# Designing a minibinder for a DUF968 domain-containing protein from Salipiger

Target sequence: MTLARKTALRTKARIKPVSDKRRKHRASAEGQADMEYMRRVKTLSCCACGKHGQTDAHHCRDLPDFNERGLYTRLPGAGVKSGDRDTIPLCGGPHGCHSLFHEKRAEFHRLHGKDYGFIAPTRAALSSMEIDF

Starting binder sequence: QPRQFIVALQGPGGLLVVFVRNAEPAEGEIEELFEELEELLRSRGYRPRFERVGNRFQIEAPREDISPEEMEEIKRILRRIRRVLERSQ

Backbone model:
Amino acid sequence: MTLARKTALRTKARIKPVSDKRRKHRASAEGQADMEYMRRVKTLSCCACGKHGQTDAHHCRDLPDFNERGLYTRLPGAGVKSGDRDTIPLCGGPHGCHSLFHEKRAEFHRLHGKDYGFIAPTRAALSSMEIDF
Amino acid sequence: QPRQFIVALQGPGGLLVVFVRNAEPAEGEIEELFEELEELLRSRGYRPRFERVGNRFQIEAPREDISPEEMEEIKRILRRIRRVLERSQ
């Protein structure tokens, strides 16, 4: 079935290894909530192509225009990742959408638009307030 | 490519998200319905953000509360979107 009725994207997820610098953040209550959010993102289907299965929690990197800056909790920049709540599920592997974004970004944009366009759908997919209609 | 239709309220802030991917061959009808939804939301005092990229359509409308009356109006448009998507498969 190609049409997802009222349900959100869904995949399986695993916790990824982390740097020492992020270890202190992960110990805080906010850091634990961020890790849980990304864990849940990895349970969603690929937001770009819809493929089921394990996805990566991709920190969005496209720079927003003036009217789209509010989509991010933390703007990406030189040496700065977007926030953990600005992650989206992209299928992994050398032929997956995550690799497509990093290796052939213009093609990703042509097919799917800017990566940050998926931030709100991803947050919605993890919301407990699904709408029945 | 898989077609998707997602509708949800995000978080305690009540962000409404309506998302359709791979709408072809119905993209014209879907665009009209998204424009109707955008107009409805604006008329009710929301500030929707509408985006189209090819056959992908998305509306986000940040609002803390949506009344039952407003939700029913929104659902009527959503049901029309669903019927168009189902008919065009």

All structures and binding outcomes here are predicted by computation, not measured in a laboratory.

## The binder's sheet and second helix

Q: The starting binder is the first reference. Its Leu15, on strand 2, has no steady target contact. What does Leu15Asn do?

A: Predicted binding is about the same, and the reference stays. Asn15 finds no steady partner either, and small contact gains and losses elsewhere appear to balance.

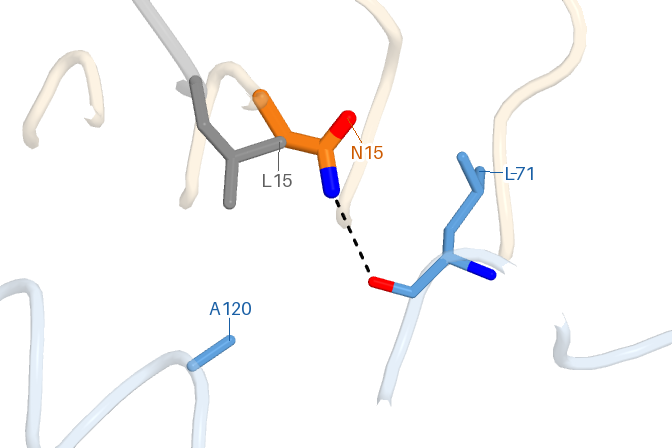
Leu15Asn near target Leu71 and Ala120, with the old side chain gray, the new one orange and target residues blue. In every panel, a dashed line is a polar contact in that particular model; the text counts only contacts that most of the models share.

Q: Binder Arg56, on strand 4, hydrogen-bonds to the backbone of target His112 and packs against Phe118, while Arg79, on helix 2, rests on target Phe133. How do Arg56Val and Arg79Trp fare together?

A: The calculation disfavors them and finds no reliable binding arrangement. Valine's side chain cannot donate a hydrogen bond, a plausible cause, though the bulky tryptophan may contribute.

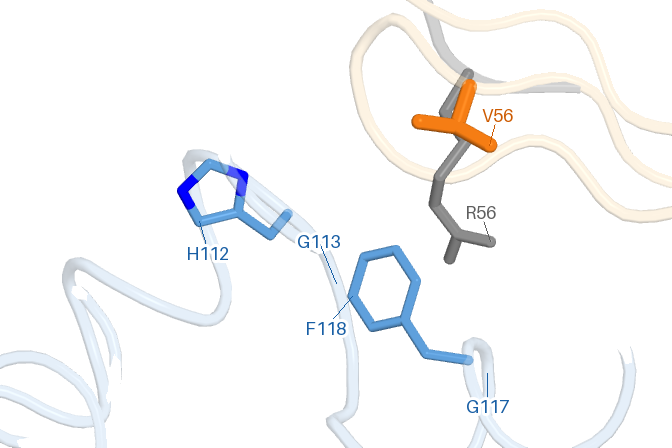
Arg56Val with target His112, Gly113, Gly117 and Phe118.

Q: Binder Leu78 and Arg82, on helix 2, both touch target Phe133, and Arg82 also hydrogen-bonds to its backbone. What follows from Leu78Ile with Arg82Glu?

A: Predicted binding hardly changes, so neither is kept. Neither new residue holds a steady contact, and the binder shifts. Its Phe5 and Val7 leave target Phe133, while its Arg21, Arg49 and Val53 meet target Gly50, Leu71 and His112 respectively, perhaps compensating.

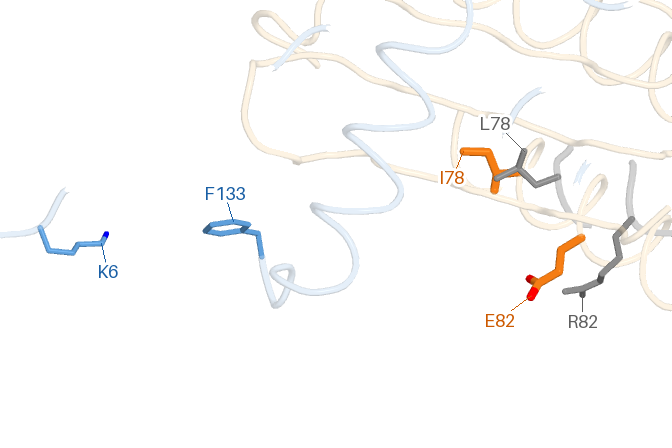
Arg82Glu and Leu78Ile with target Lys6 and Phe133.

Q: What about Arg56Glu, at the contact with target His112 and Phe118, plus Leu85Val, at a helix 2 position with no steady contact?

A: The model rates this variant less likely to bind and cannot place it confidently. Charged glutamate cannot donate a hydrogen bond to a backbone carbonyl as arginine can, making position 56 the likelier cause.

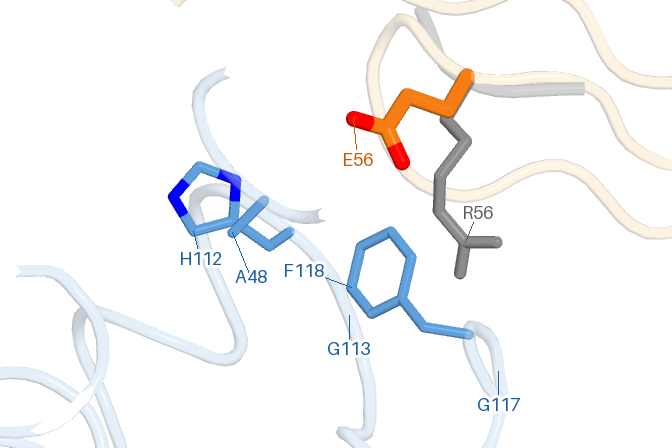
Arg56Glu with target Ala48, His112, Gly117 and Phe118.

Q: Binder Arg3, in the N-terminal loop, pairs its backbone with that of target Thr2, and Phe19, on strand 2, lies against target Phe118 and Pro121. What happens with Arg3Thr and Phe19Gly?

A: Predicted binding is weaker, with no dependable pose. Threonine can still form backbone bonds, so suspicion falls on glycine, which removes an aromatic ring from a hydrophobic patch and may loosen the strand.

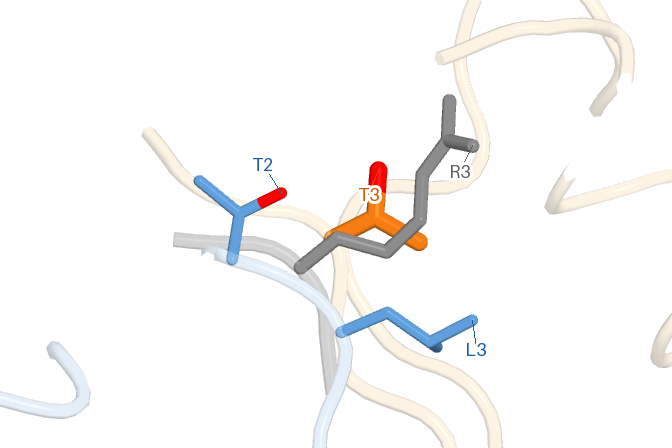
Arg3Thr with target Thr2 and Leu3.

Q: Binder Glu60, on strand 4, contacts target Ala120, and Leu78 contacts target Phe133. How does the step combining Glu60Met and Leu78Phe turn out?

A: This is expected to be a weaker binder, and its placement is uncertain. Phenylalanine might crowd target Phe133, or methionine might fit poorly, but the two effects cannot be separated.

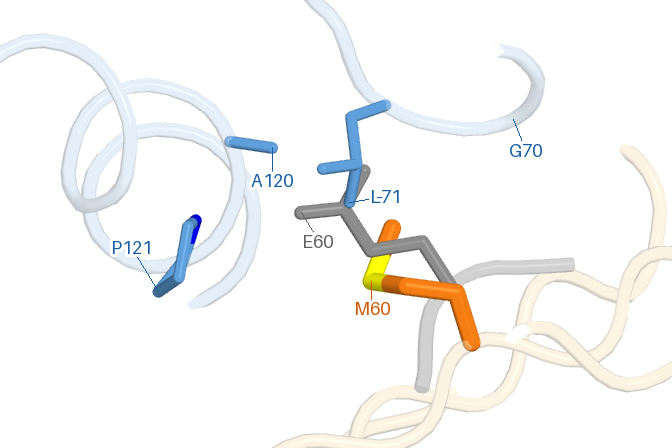
Glu60Met with target Gly70, Leu71, Ala120 and Pro121.

Q: Binder Arg21, on strand 2, hydrogen-bonds to the backbone of target Ala48. What comes of Arg21Gly together with Glu60Gln, beside target Ala120?

A: The pair is disfavored by the calculation, which settles on no clear pose. Glycine gives up the side-chain bond and is a poor strand former. That may explain it, although the milder glutamine mutation is untested alone.

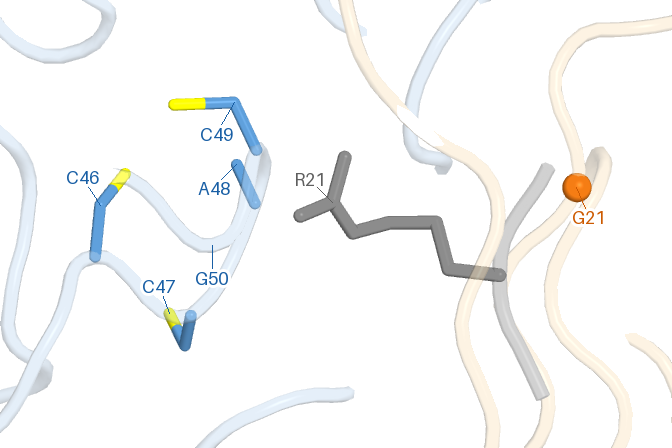
Arg21Gly with target Cys46 through Gly50.

Q: How does the binder respond to Arg3Lys, at the backbone pairing with target Thr2, and Arg56Ile, facing target His112 and Phe118?

A: It is less likely to bind, by the model, and no convincing complex emerges. Lysine preserves the charge at position 3, whereas isoleucine, like valine and glutamate, lacks the long hydrogen-bond donor that position 56 seems to need.

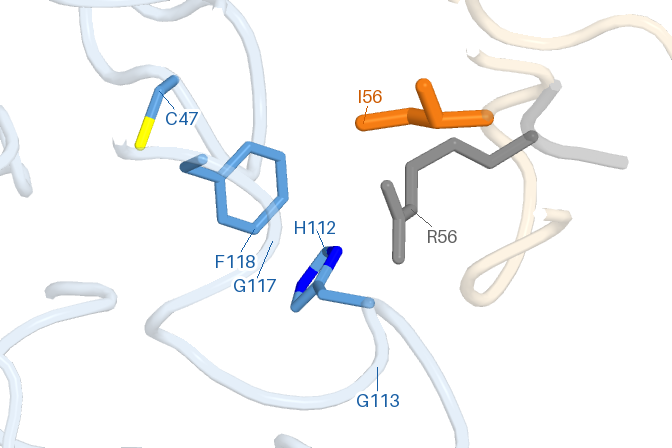
Arg56Ile with target Cys47, His112, Gly117 and Phe118.

Q: Binder Val17, on strand 2, touches target Ala120 and Ala124. Lys75, on helix 2, bonds to the backbone of target Asp132 and packs against Phe133. What do Val17Ala and Lys75Arg bring?

A: They bring weaker predicted binding and an unresolved pose. Alanine may leave a gap against the small target side chains, or arginine's broader tip may fit less well than lysine's.

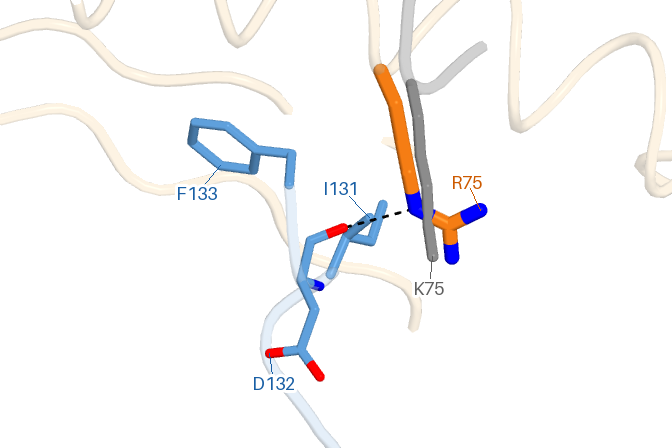
Lys75Arg with target Ile131, Asp132 and Phe133.

## The N-terminal loop and the strands

Q: Binder Pro2 sits against target Gly50, and Arg82 both packs on target Phe133 and bonds to its backbone. What is the effect of Pro2Asn with Arg82Asn?

A: The calculation favors this variant, which becomes the reference. Asn2 keeps the Gly50 contact, hydrogen-bonds to that residue's backbone, and both touches and bonds to target His52. Asn82 has no steady contact, while binder Val53 now meets target His112. An amide can offer bonds that proline cannot, so it may suit this target loop, though neither mutation is tested alone.

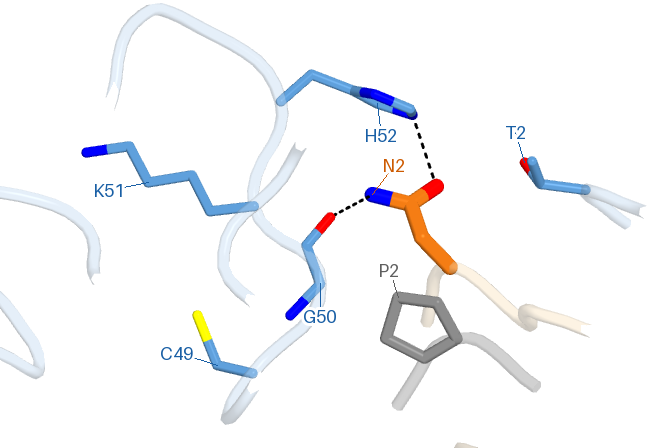
Pro2Asn with target Cys49, Gly50, Lys51 and His52.

Q: Binder Glu51, on strand 3, only grazes target Gly117. Gln58, on strand 4, bonds to the Gly117 backbone and lies against target Pro121. Where do Glu51Leu and Gln58Thr lead?

A: Predicted binding is much weaker, and the model finds no trustworthy arrangement. Threonine is probably too short to reproduce glutamine's bond, but losing the charge at position 51 could also matter.

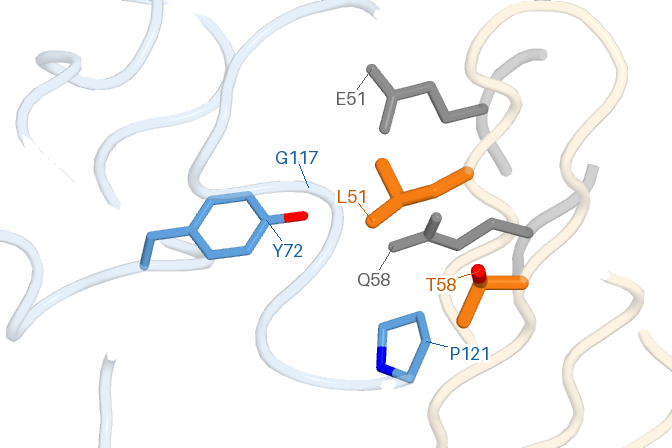
Gln58Thr and Glu51Leu with target Tyr72, Gly117 and Pro121.

Q: On strand 1, binder Phe5 pairs its backbone with target Ala4 and packs against Phe133, while Leu9 contacts target Ile131. How are Phe5Gln and Leu9Ile received?

A: They are strongly disfavored by the calculation, with no well-defined pose. Polar glutamine is probably a poor substitute for a ring beside target Phe133, and isoleucine's different branching may disturb the fit at Ile131.

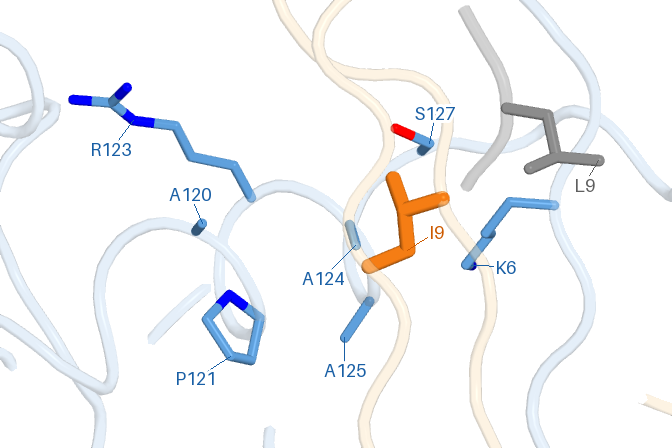
Leu9Ile with target Ala120, Arg123, Ala124 and Ser127.

Q: Binder Gln1 has no steady contact, and Gln10, on strand 1, now just brushes target Ser127. What happens with Gln1Ser and Gln10Leu?

A: This is expected to be a stronger binder and takes over as the reference. Ser1 stays free, while Leu10 packs against target Arg123 and Ala124. The pose shifts, bringing binder Met71 to target Ile131 and Asn82 to target Phe133. Leucine plausibly suits the alanine and the nonpolar stem of the arginine, although the step does not isolate it.

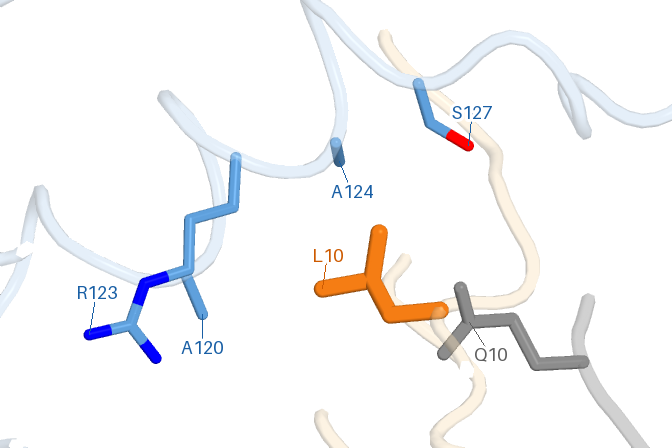
Gln10Leu with target Ala120, Arg123, Ala124 and Ser127.

## Strands 3 and 4

Q: Binder Glu51 has no steady target contact in this reference. What does Glu51Lys do alone?

A: The variant is far less likely to bind, by the model, and has no reliable pose. The contacts do not explain this. Indeed, in the starting design Glu51 lies near the like-charged target Glu68, which might have suggested a benefit from reversing the charge.

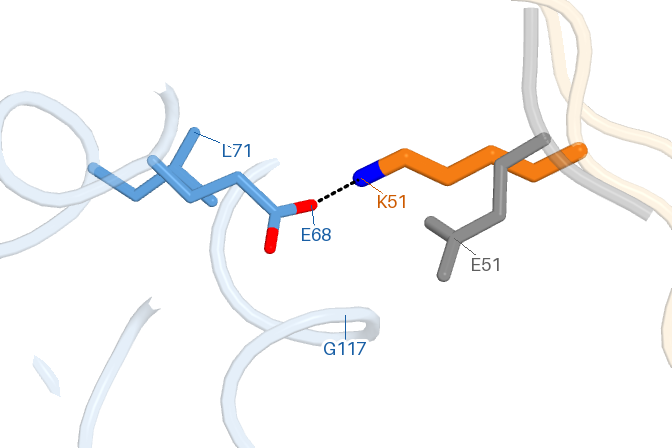
Glu51Lys with target Glu68, Leu71 and Gly117.

Q: Binder Gln58 bonds to the backbone of target Gly117 and touches Pro121, while Glu60 rests against target Ala120. What results from Gln58Asn with Glu60Asn?

A: Predicted binding becomes much weaker, and the complex is poorly defined. Both side chains shorten by a carbon, so either could fall short of its partner.

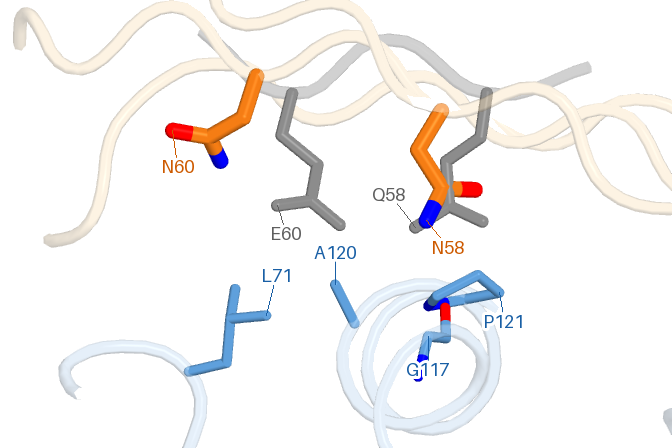
Glu60Asn and Gln58Asn with target Leu71, Gly117, Ala120 and Pro121.

Q: And Glu60Asn by itself, at that same contact with target Ala120?

A: It is favored by the calculation and is carried into the reference. Asn60 hydrogen-bonds to the backbone of target Leu71. Binder Leu10 gains contact with target Ala120 and Arg49 with target Tyr72, while Val17 trades target Ala124 for Pro121. A short, neutral amide seems to suit this spot, and the result points to Gln58Asn as the liability in the previous step.

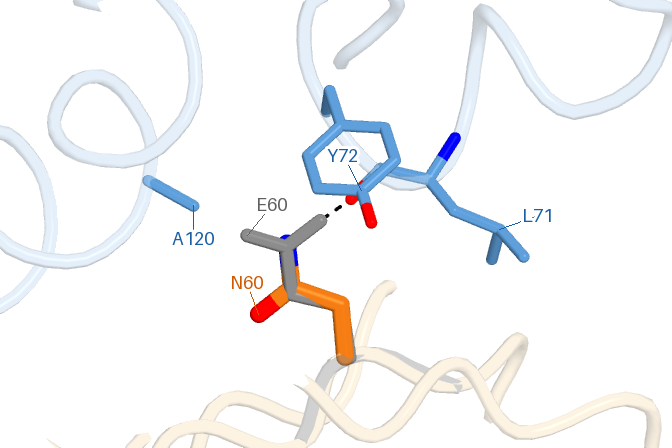
Glu60Asn with target Leu71, Tyr72 and Ala120.

Q: Binder Arg49, on strand 3, now forms a salt bridge with target Glu68, packs against Leu71 and Tyr72, and hydrogen-bonds to Tyr72. How does Arg49Asn fare alongside Arg56Ile, at target His112 and Phe118?

A: A far weaker binder is expected, with no credible placement. Asparagine lacks the charge and reach for the salt bridge, and isoleucine cannot replace the bond to His112, so both may contribute.

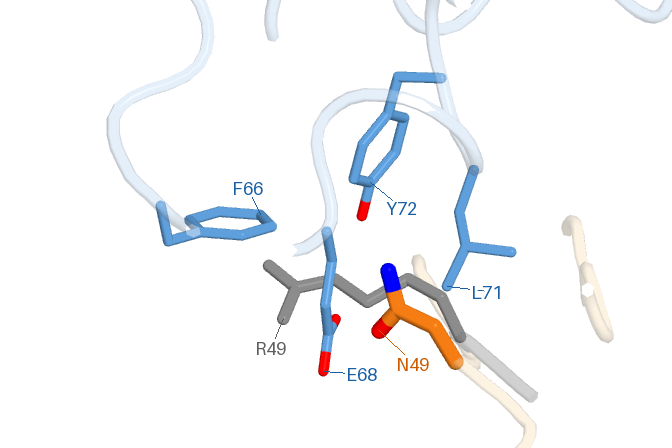
Arg49Asn with target Phe66, Glu68, Leu71 and Tyr72.

Q: Binder Glu32, on helix 1, makes no steady target contact, and Gln58 still meets target Gly117 and Pro121. What do Glu32Arg and Gln58Asn give?

A: The calculation strongly disfavors them and yields no firm pose. Every variant that shortens Gln58 fares this way, suggesting that its reach matters, though an indirect effect of Arg32 remains possible.

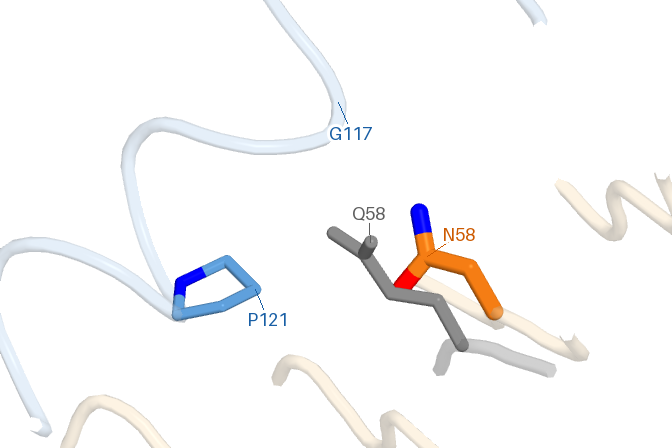
Gln58Asn with target Gly117 and Pro121.

## The resulting interface

The best design carries Gln1Ser, Pro2Asn, Gln10Leu, Glu60Asn and Arg82Asn. Its predicted binding is far stronger than the starting binder's, and its interface is modelled with confidence.

Final sequence: SNRQFIVALLGPGGLLVVFVRNAEPAEGEIEELFEELEELLRSRGYRPRFERVGNRFQINAPREDISPEEMEEIKRILRRINRVLERSQ

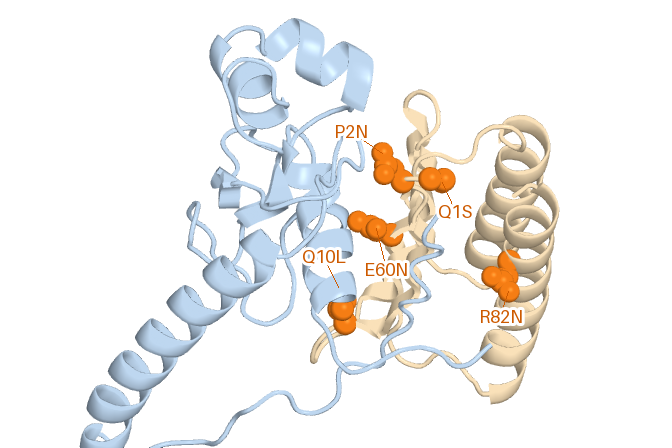
The final complex, with the target pale blue, the binder pale orange and side chains that differ from the start as orange spheres.

The predictions favor a hydrophobic sheet face against the target helix spanning Phe118 to Ala124, supplied by binder Ile6, Ala8, Leu10, Val17 and Phe19. Target Ile131 and Phe133 are covered by binder Phe5, Val7 and Leu9, together with Lys75, Leu78, Arg79 and Asn82 on helix 2. Positions 78 and 82 tolerate some change.

Around this packing, the model favors hydrogen-bond donors of suitable length: binder Arg56 for the backbone of target His112, Gln58 for that of Gly117, and the shorter Asn60 for that of Leu71. Binder Arg49 supplies a positive charge for target Glu68 and a bond to Tyr72. Asn2 stays beside target Gly50, although its earlier hydrogen bonds do not persist in the final model.

The predictions argue against lysine at binder position 51 and against shortening Gln58. They also disfavor variants that replace Arg49 or Arg56, remove the rings of Phe5 or Phe19, or put glycine in strand 2, though that evidence comes from paired mutations and is less certain for any single position.